The target was a thiamine-binding protein domain-containing protein, possibly a single domain of it. The site lay across several of its β-strands and the adjoining loops.

Target sequence: MKRLRVEFTTEPFDLDEAPEHAVVARDVVQNAALDAVDVGPFGNTAEGSSEQVLAAVTELLRRSLDAGATRVSLQVNVIGEDEE

The starting binder was a nanobody (VHH): QVQLQESGGGLVQAGGSLRLSCTTSGFTYYTFADSWFRQAPGEEREFVGAIFWNFDRADYADSVKGRFTISRDNAKNTFYLQMNSLKTEDTAVYYCARDERSRGRNGELVWGQGTQVTVSS

Numbering ran sequentially along each chain, not by an antibody scheme. All structures and binding outcomes were computed rather than measured.

In the starting model, target Phe42 was surrounded by binder Phe32, Ala33, Ser35, Phe47, Ala50, Phe52, Asp99 and Leu109. The binder's CDR2 loop lay over the target strands carrying Glu7, Glu11 and Ser73, while CDR3 ran beside target Asp38 and Val39. Each trial made swaps in the best binder so far, called the template.

In trial 1, F55Q/R101A/L109I was predicted to bind far worse than the template. Binder Phe55 had covered target Glu7, Phe8, Thr9, Ser73 and Leu74, Arg101 had formed a salt bridge with target Asp38, and Leu109 had rested on target Pro41 and Phe42. The variant could not be placed reliably, so lost nonpolar cover and a missing charge pair were only plausible causes.

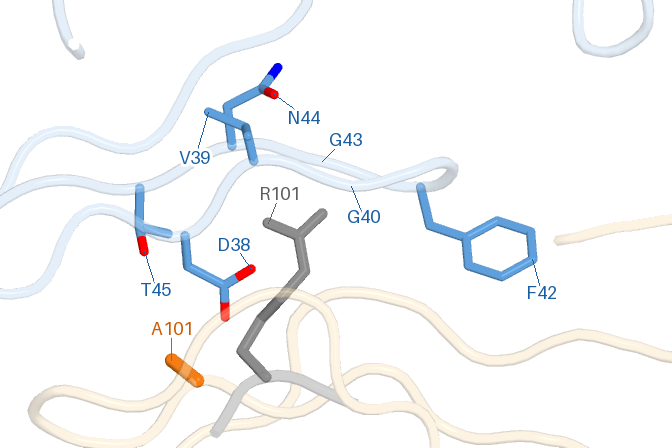
R101A near target Asp38 and Gly43, with the old side chain gray, the new one orange and target residues blue. Each close-up shows one of several predicted models, with close polar atoms joined by dashes; the discussion ignores those that don't recur across predictions.

Trial 2, Y30F/R57K/G107K, likely disfavored complex formation, according to a prediction that left the pose uncertain. Phenylalanine lacked the hydroxyl with which binder Tyr30 could hydrogen-bond to target Glu7. Lysine kept the charge of binder Arg57, but perhaps could not engage target Glu11 and Ser73 together as the broader guanidinium group had.

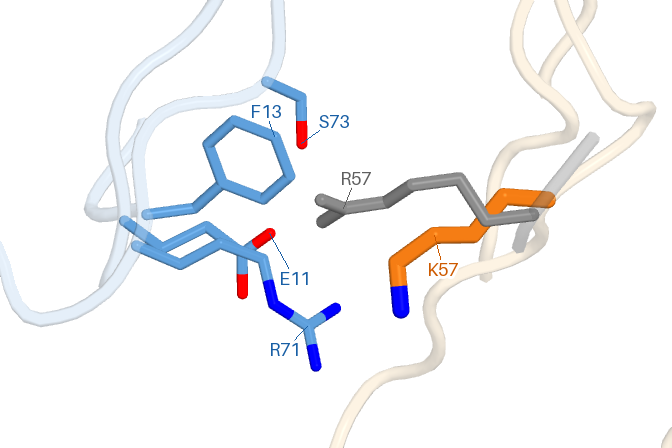
R57K, overlaid on the template's pose, near target Glu11 and Ser73.

What F32L/S35I/G107L did to predicted binding in trial 3 was weaken it. Binder Phe32 and Ser35 had both bordered target Phe42, with Phe32 also reaching target Glu7, Gly43 and Thr45. Shrinking one wall of that pocket while thickening another may have spoiled the fit, though no dependable structure emerged to show it.

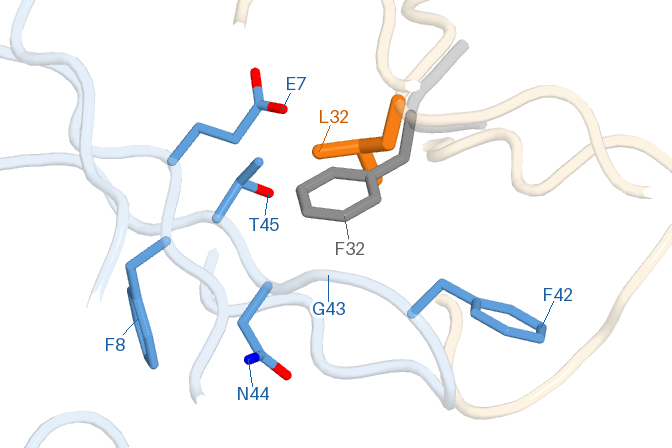
F32L beside target Glu7, Phe42, Gly43 and Thr45.

Versus the template, Y29S/A58T/R105K in trial 4 was predicted to bind about equally well. Binder positions 29 and 58 made no lasting contact before or after, and position 105 only grazed target Val37 and Asp38 with either basic side chain. The starting design remained the template.

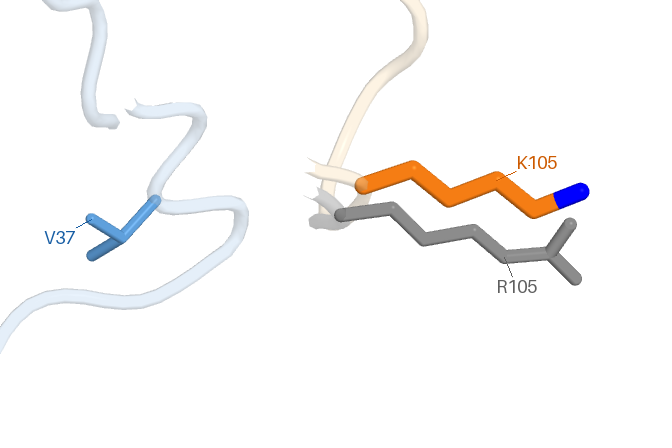
R105K beside target Val37.

In trial 5, R101Y/G104H/R105H likely left modelled complex formation about unchanged, and was not kept. Binder Tyr101 gave up the salt bridge but still lay against target Asp38 and hydrogen-bonded to the backbone of target Gly43, suggesting that a polar ring could stand in for arginine. Elsewhere, binder Phe32 gained packing while binder Asn54 let go of target Glu7 and Gln75.

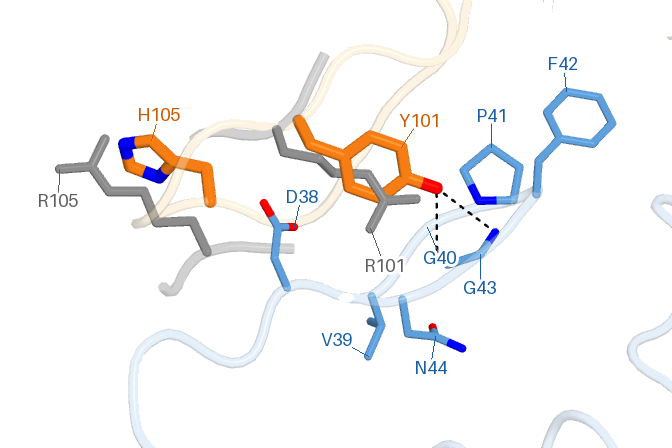
R101Y/R105H near target Asp38, Gly40 and Gly43.

The computed effect of Y30Q/S102Y/R103N in trial 6 was to leave binding much as it was, so the template stood. Binder position 30 lost its hydrogen bond to target Glu7, and position 103 its salt bridge to target Glu47. The latter also shed a positive charge near target Arg3 and Arg5, which may have compensated. Binder Tyr102 kept the backbone bond to target Asp38.

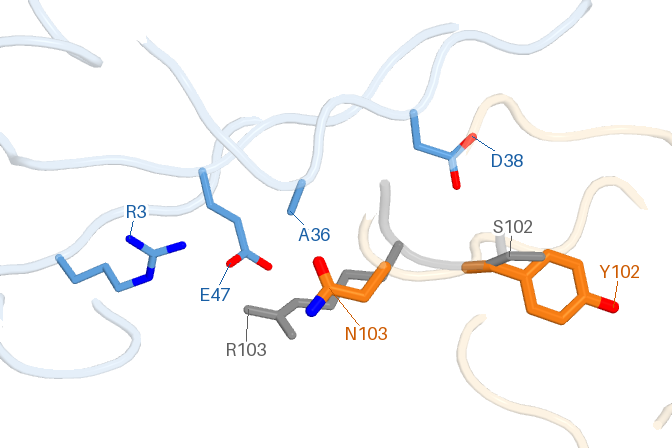
R103N/S102Y near target Arg3, Ala36, Asp38 and Glu47.

Against the template, R57N/R101T/S102H in trial 7 was predicted to bind far worse. Short neutral side chains replaced two binder arginines that had paired with target Glu11 and Asp38. No reliable pose resulted, but removing both bridges to this acidic surface at once was a plausible cause.

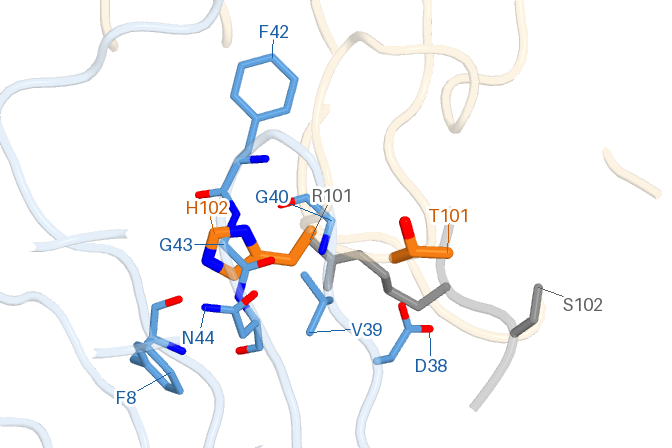
R101T/S102H, overlaid on the template's pose, near target Asp38 and Gly43.

Trial 8, D59E/N106D/G107L, was expected to leave complex formation largely unaffected and was not carried forward. The longer binder Glu59 reached target Phe13 and formed a salt bridge with target Arg71, yet stayed near the like-charged target Glu11. Binder Leu107 leaned on target Val39 but lost glycine's backbone bonds to that strand. Gains and losses may have cancelled.

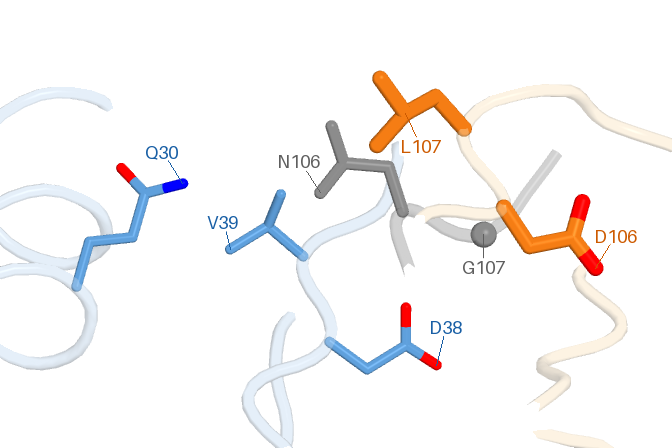
G107L/N106D near target Gln30, Asp38 and Val39.

What F32S/A50K/G104L did in trial 9 was weaken predicted binding greatly. Binder Phe32 and Ala50 had both lined the pocket for target Phe42. Serine removed an aromatic wall, and lysine put a long, charged chain where a methyl group had fitted. Either could have been responsible, and the model found no settled arrangement.

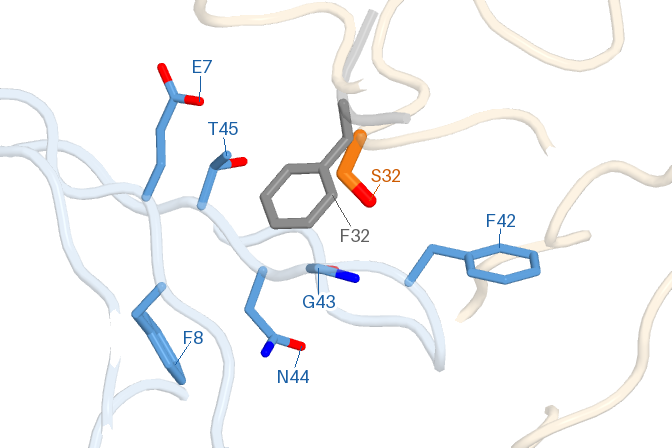
F32S beside target Glu7, Phe42 and Thr45.

Compared with the template, A33F/R57S/R105N in trial 10 was computed to bind far worse. A ring in place of binder Ala33 may have crowded target Phe42, while serine could not reproduce the salt bridge from binder Arg57 to target Glu11. Both readings were inferred from the template, since the variant's placement was uncertain.

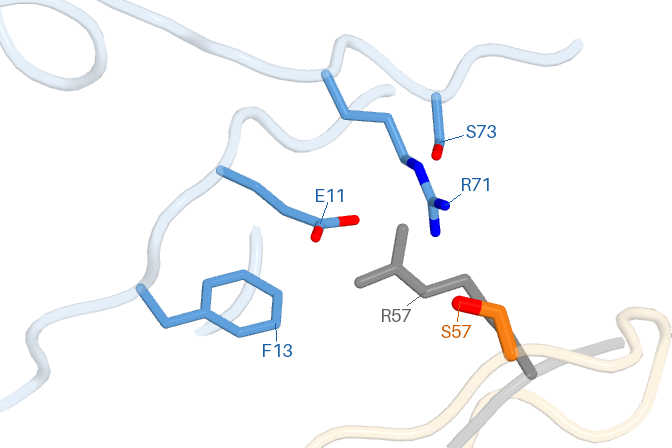
R57S, overlaid on the template's pose, near target Glu11, Arg71 and Ser73.

In trial 11, F55Q/D99L/R103N was predicted to disfavor complex formation strongly, with no trustworthy pose. Binder Asp99 had hydrogen-bonded to the backbone of target Phe42, which a leucine side chain could not do, and glutamine again made binder position 55 polar. R103N had been tolerated in trial 6, so suspicion fell on the other two swaps.

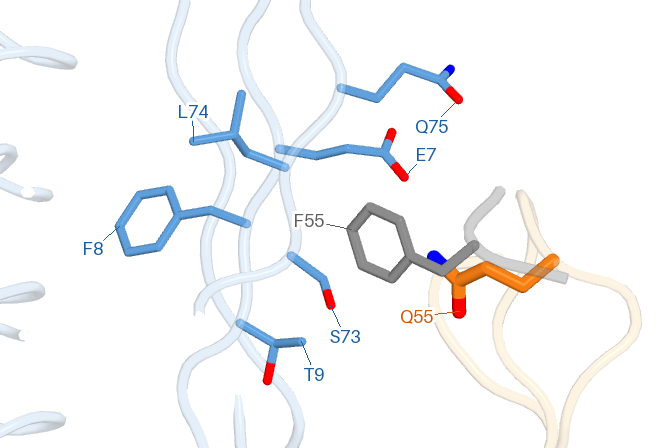
F55Q, overlaid on the template's pose, near target Glu7, Thr9 and Ser73.

The effect of A50Y/N54R/D99I in trial 12 was to weaken modelled binding sharply. Tyrosine at binder position 50 probably took space needed by target Phe42, and Ile99 had no polar group to offer that residue's backbone. Without a credible pose, the effect of binder Arg54 near target Glu7 could not be read.

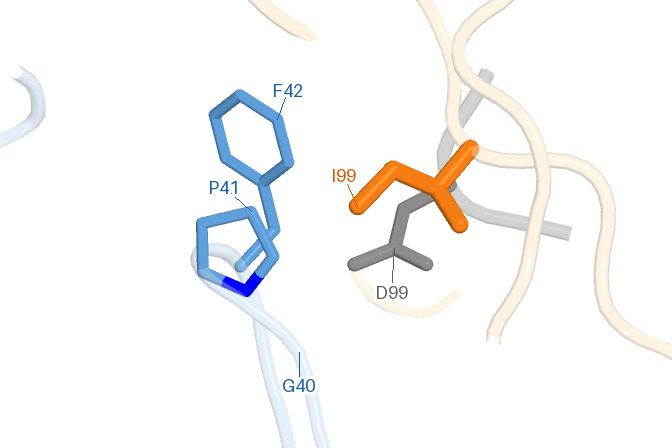
D99I beside target Gly40, Pro41 and Phe42.

Versus the template, S102M/R105K/G107K in trial 13 was predicted to bind worse. Binder Ser102 and Gly107 had used their backbones to hold the target strand at Asp38 and Val39. R105K had been tolerated earlier, whereas G107K had now appeared in two setbacks. Lysine there may have disturbed the pairing, though the variant's geometry was unresolved.

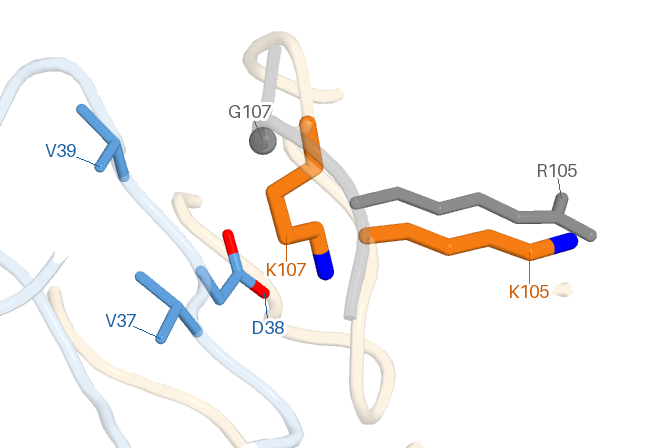
G107K/R105K along target Val37, Asp38 and Val39.

Trial 14, F55L/S102R/R105E, likely favored complex formation in the model and became the template. Binder Leu55 kept most of phenylalanine's footprint, trading target Phe8 for Gln75, which suggested that a nonpolar side chain sufficed without a ring. Binder Arg102 and Glu105 only brushed the target in this comparison, but neighboring Asn106 gained packing and a hydrogen bond with target Val39. Some packing was lost elsewhere, and the contacts did not single out a cause.

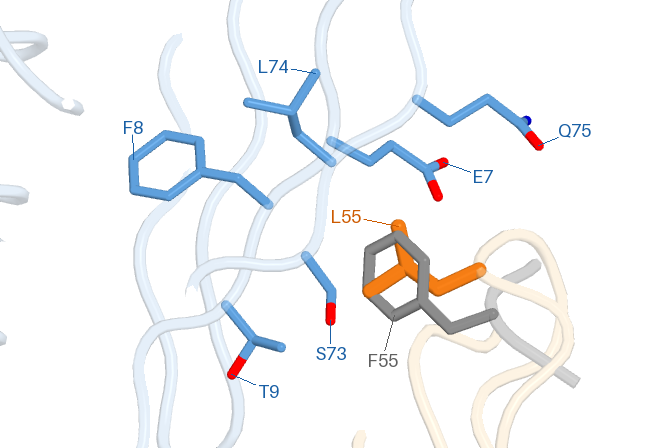
F55L against target Glu7, Thr9, Ser73, Leu74 and Gln75.

What N54R/A58T/R101H did to predicted binding in trial 15 was strengthen it, and all three swaps were kept. Binder Arg54 turned a hydrogen bond with target Glu7 into a salt bridge. Binder His101 gave up the bridge to target Asp38 but sat against target Asp38, Asn44 and Thr45, hydrogen-bonding to the last. Binder Thr58 stayed out of contact. The result hinted that N54R had not been the problem in trial 12.

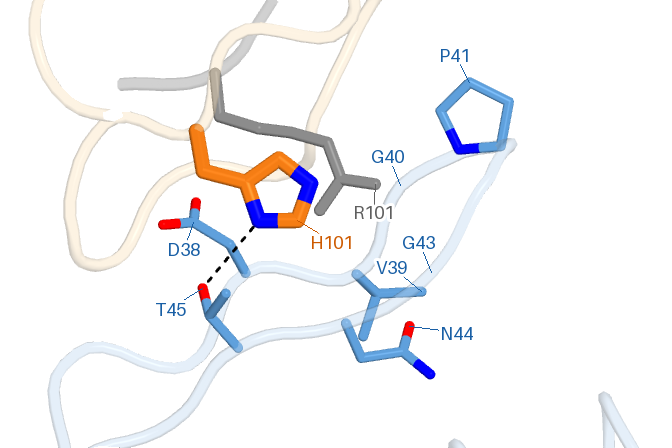
R101H beside target Asp38, Asn44 and Thr45.

Against this template, Y30L/E105R/G107Y in trial 16 was predicted to bind far worse. Binder Tyr30 had spanned target Arg5, Glu7 and Thr45, whereas leucine reached only Thr45. Binder Tyr107 touched target Val39 but lost the backbone pairing, and the backbone bonds that binder residues 104 and 105 had by then formed with target Asp38 disappeared. CDR3 seemed to have loosened from the strand.

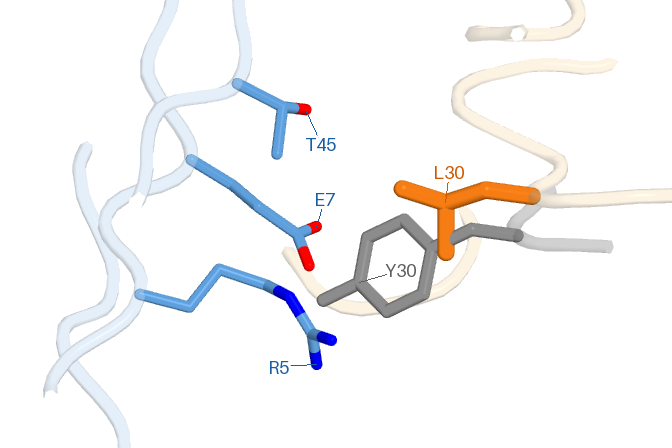
Y30L near target Arg5, Glu7 and Thr45.

In trial 17, D99I/H101Y/R102A was expected to disfavor complex formation heavily, and the binder could not be positioned with confidence. Binder Asp99 and His101 had hydrogen-bonded to the target's Phe42 backbone and Thr45, respectively. Since Tyr101 had been tolerated in trial 5, another nonpolar residue at 99 was the likelier cause.

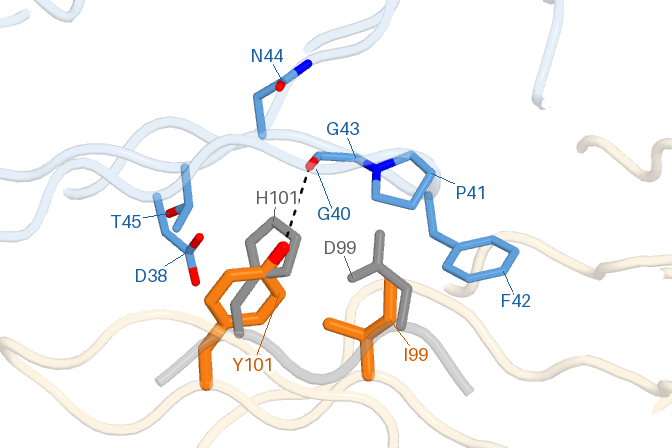
H101Y/D99I near target Asp38, Pro41, Phe42 and Thr45.

The computed effect of Y30Q/F32S/F52I in trial 18 was to weaken binding severely. Three binder rings went at once: Tyr30 over target Arg5 and Glu7, Phe32 on target Phe42 and Gly43, and Phe52 on target Thr9 and Phe42. Too much packing surface was probably lost, although no firm pose supported that reading.

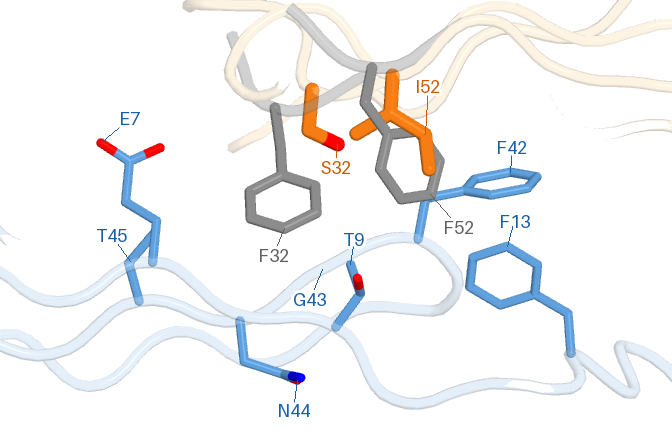
F32S/F52I near target Thr9, Phe42 and Gly43.

Versus the template, F52L/D99E/G107A in trial 19 was predicted to bind better, and was adopted. Binder Leu52 held target Thr9 and Phe42 and added Phe13. Binder Glu99 preserved the bond to the target's Phe42 backbone while extending to Gly40, and binder Ala107 retained the backbone pairing with target Val39. These additions may have outweighed some packing lost by binder Tyr30 and Phe32.

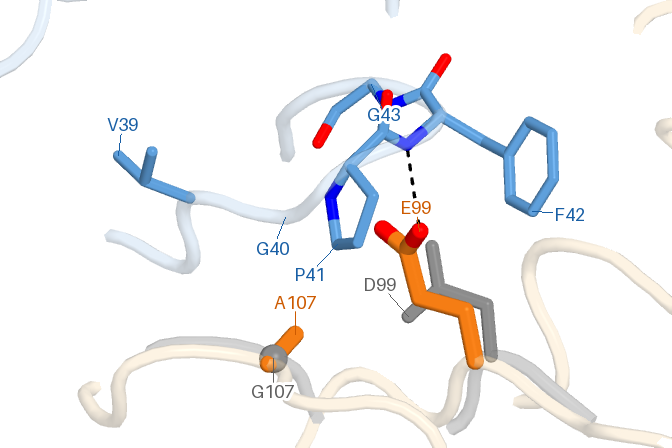
D99E/G107A beside target Val39, Gly40, Pro41 and Phe42.

The best design overall came from trial 19 and carried F52L/N54R/F55L/A58T/D99E/R101H/S102R/R105E/G107A. It was predicted to bind far better than the start, with moderate confidence in the modelled interface.

Final sequence: QVQLQESGGGLVQAGGSLRLSCTTSGFTYYTFADSWFRQAPGEEREFVGAILWRLDRTDYADSVKGRFTISRDNAKNTFYLQMNSLKTEDTAVYYCAREEHRRGENAELVWGQGTQVTVSS

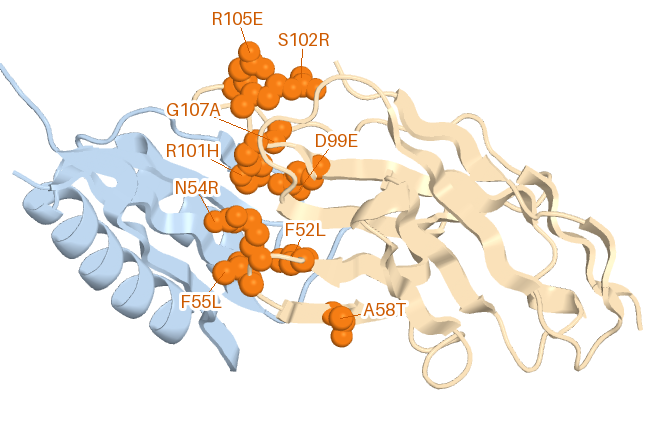
The final complex, with the target pale blue, the binder pale orange and side chains that differ from the start as orange spheres.

Because swaps always came in groups, preferences at single positions remained inferences. Above all, the predictions favored a close-fitting pocket around target Phe42, built from binder Phe32, Phe47, Leu52 and Leu109, with small residues at 33, 35 and 50 and an acidic side chain at 99 to bond to the target backbone. Over the strands, they favored a nonpolar residue at binder position 55, arginines at 54 and 57 facing target Glu7 and Glu11, and Tyr30 beside target Arg5 and Glu7.

In the binder's CDR3, they favored a sizeable hydrogen-bonding residue such as histidine at 101, and glycine or alanine at 107 to preserve backbone pairing with target Val39, although leucine was tolerated. Binder positions 102 to 105 met target Asp38 mainly through their backbones and accepted varied side chains. The changes they argued against were added bulk at binder positions 33, 35 and 50, loss of Phe32 or Arg57, glutamine at 55, a nonpolar residue at 99, and lysine or tyrosine at 107.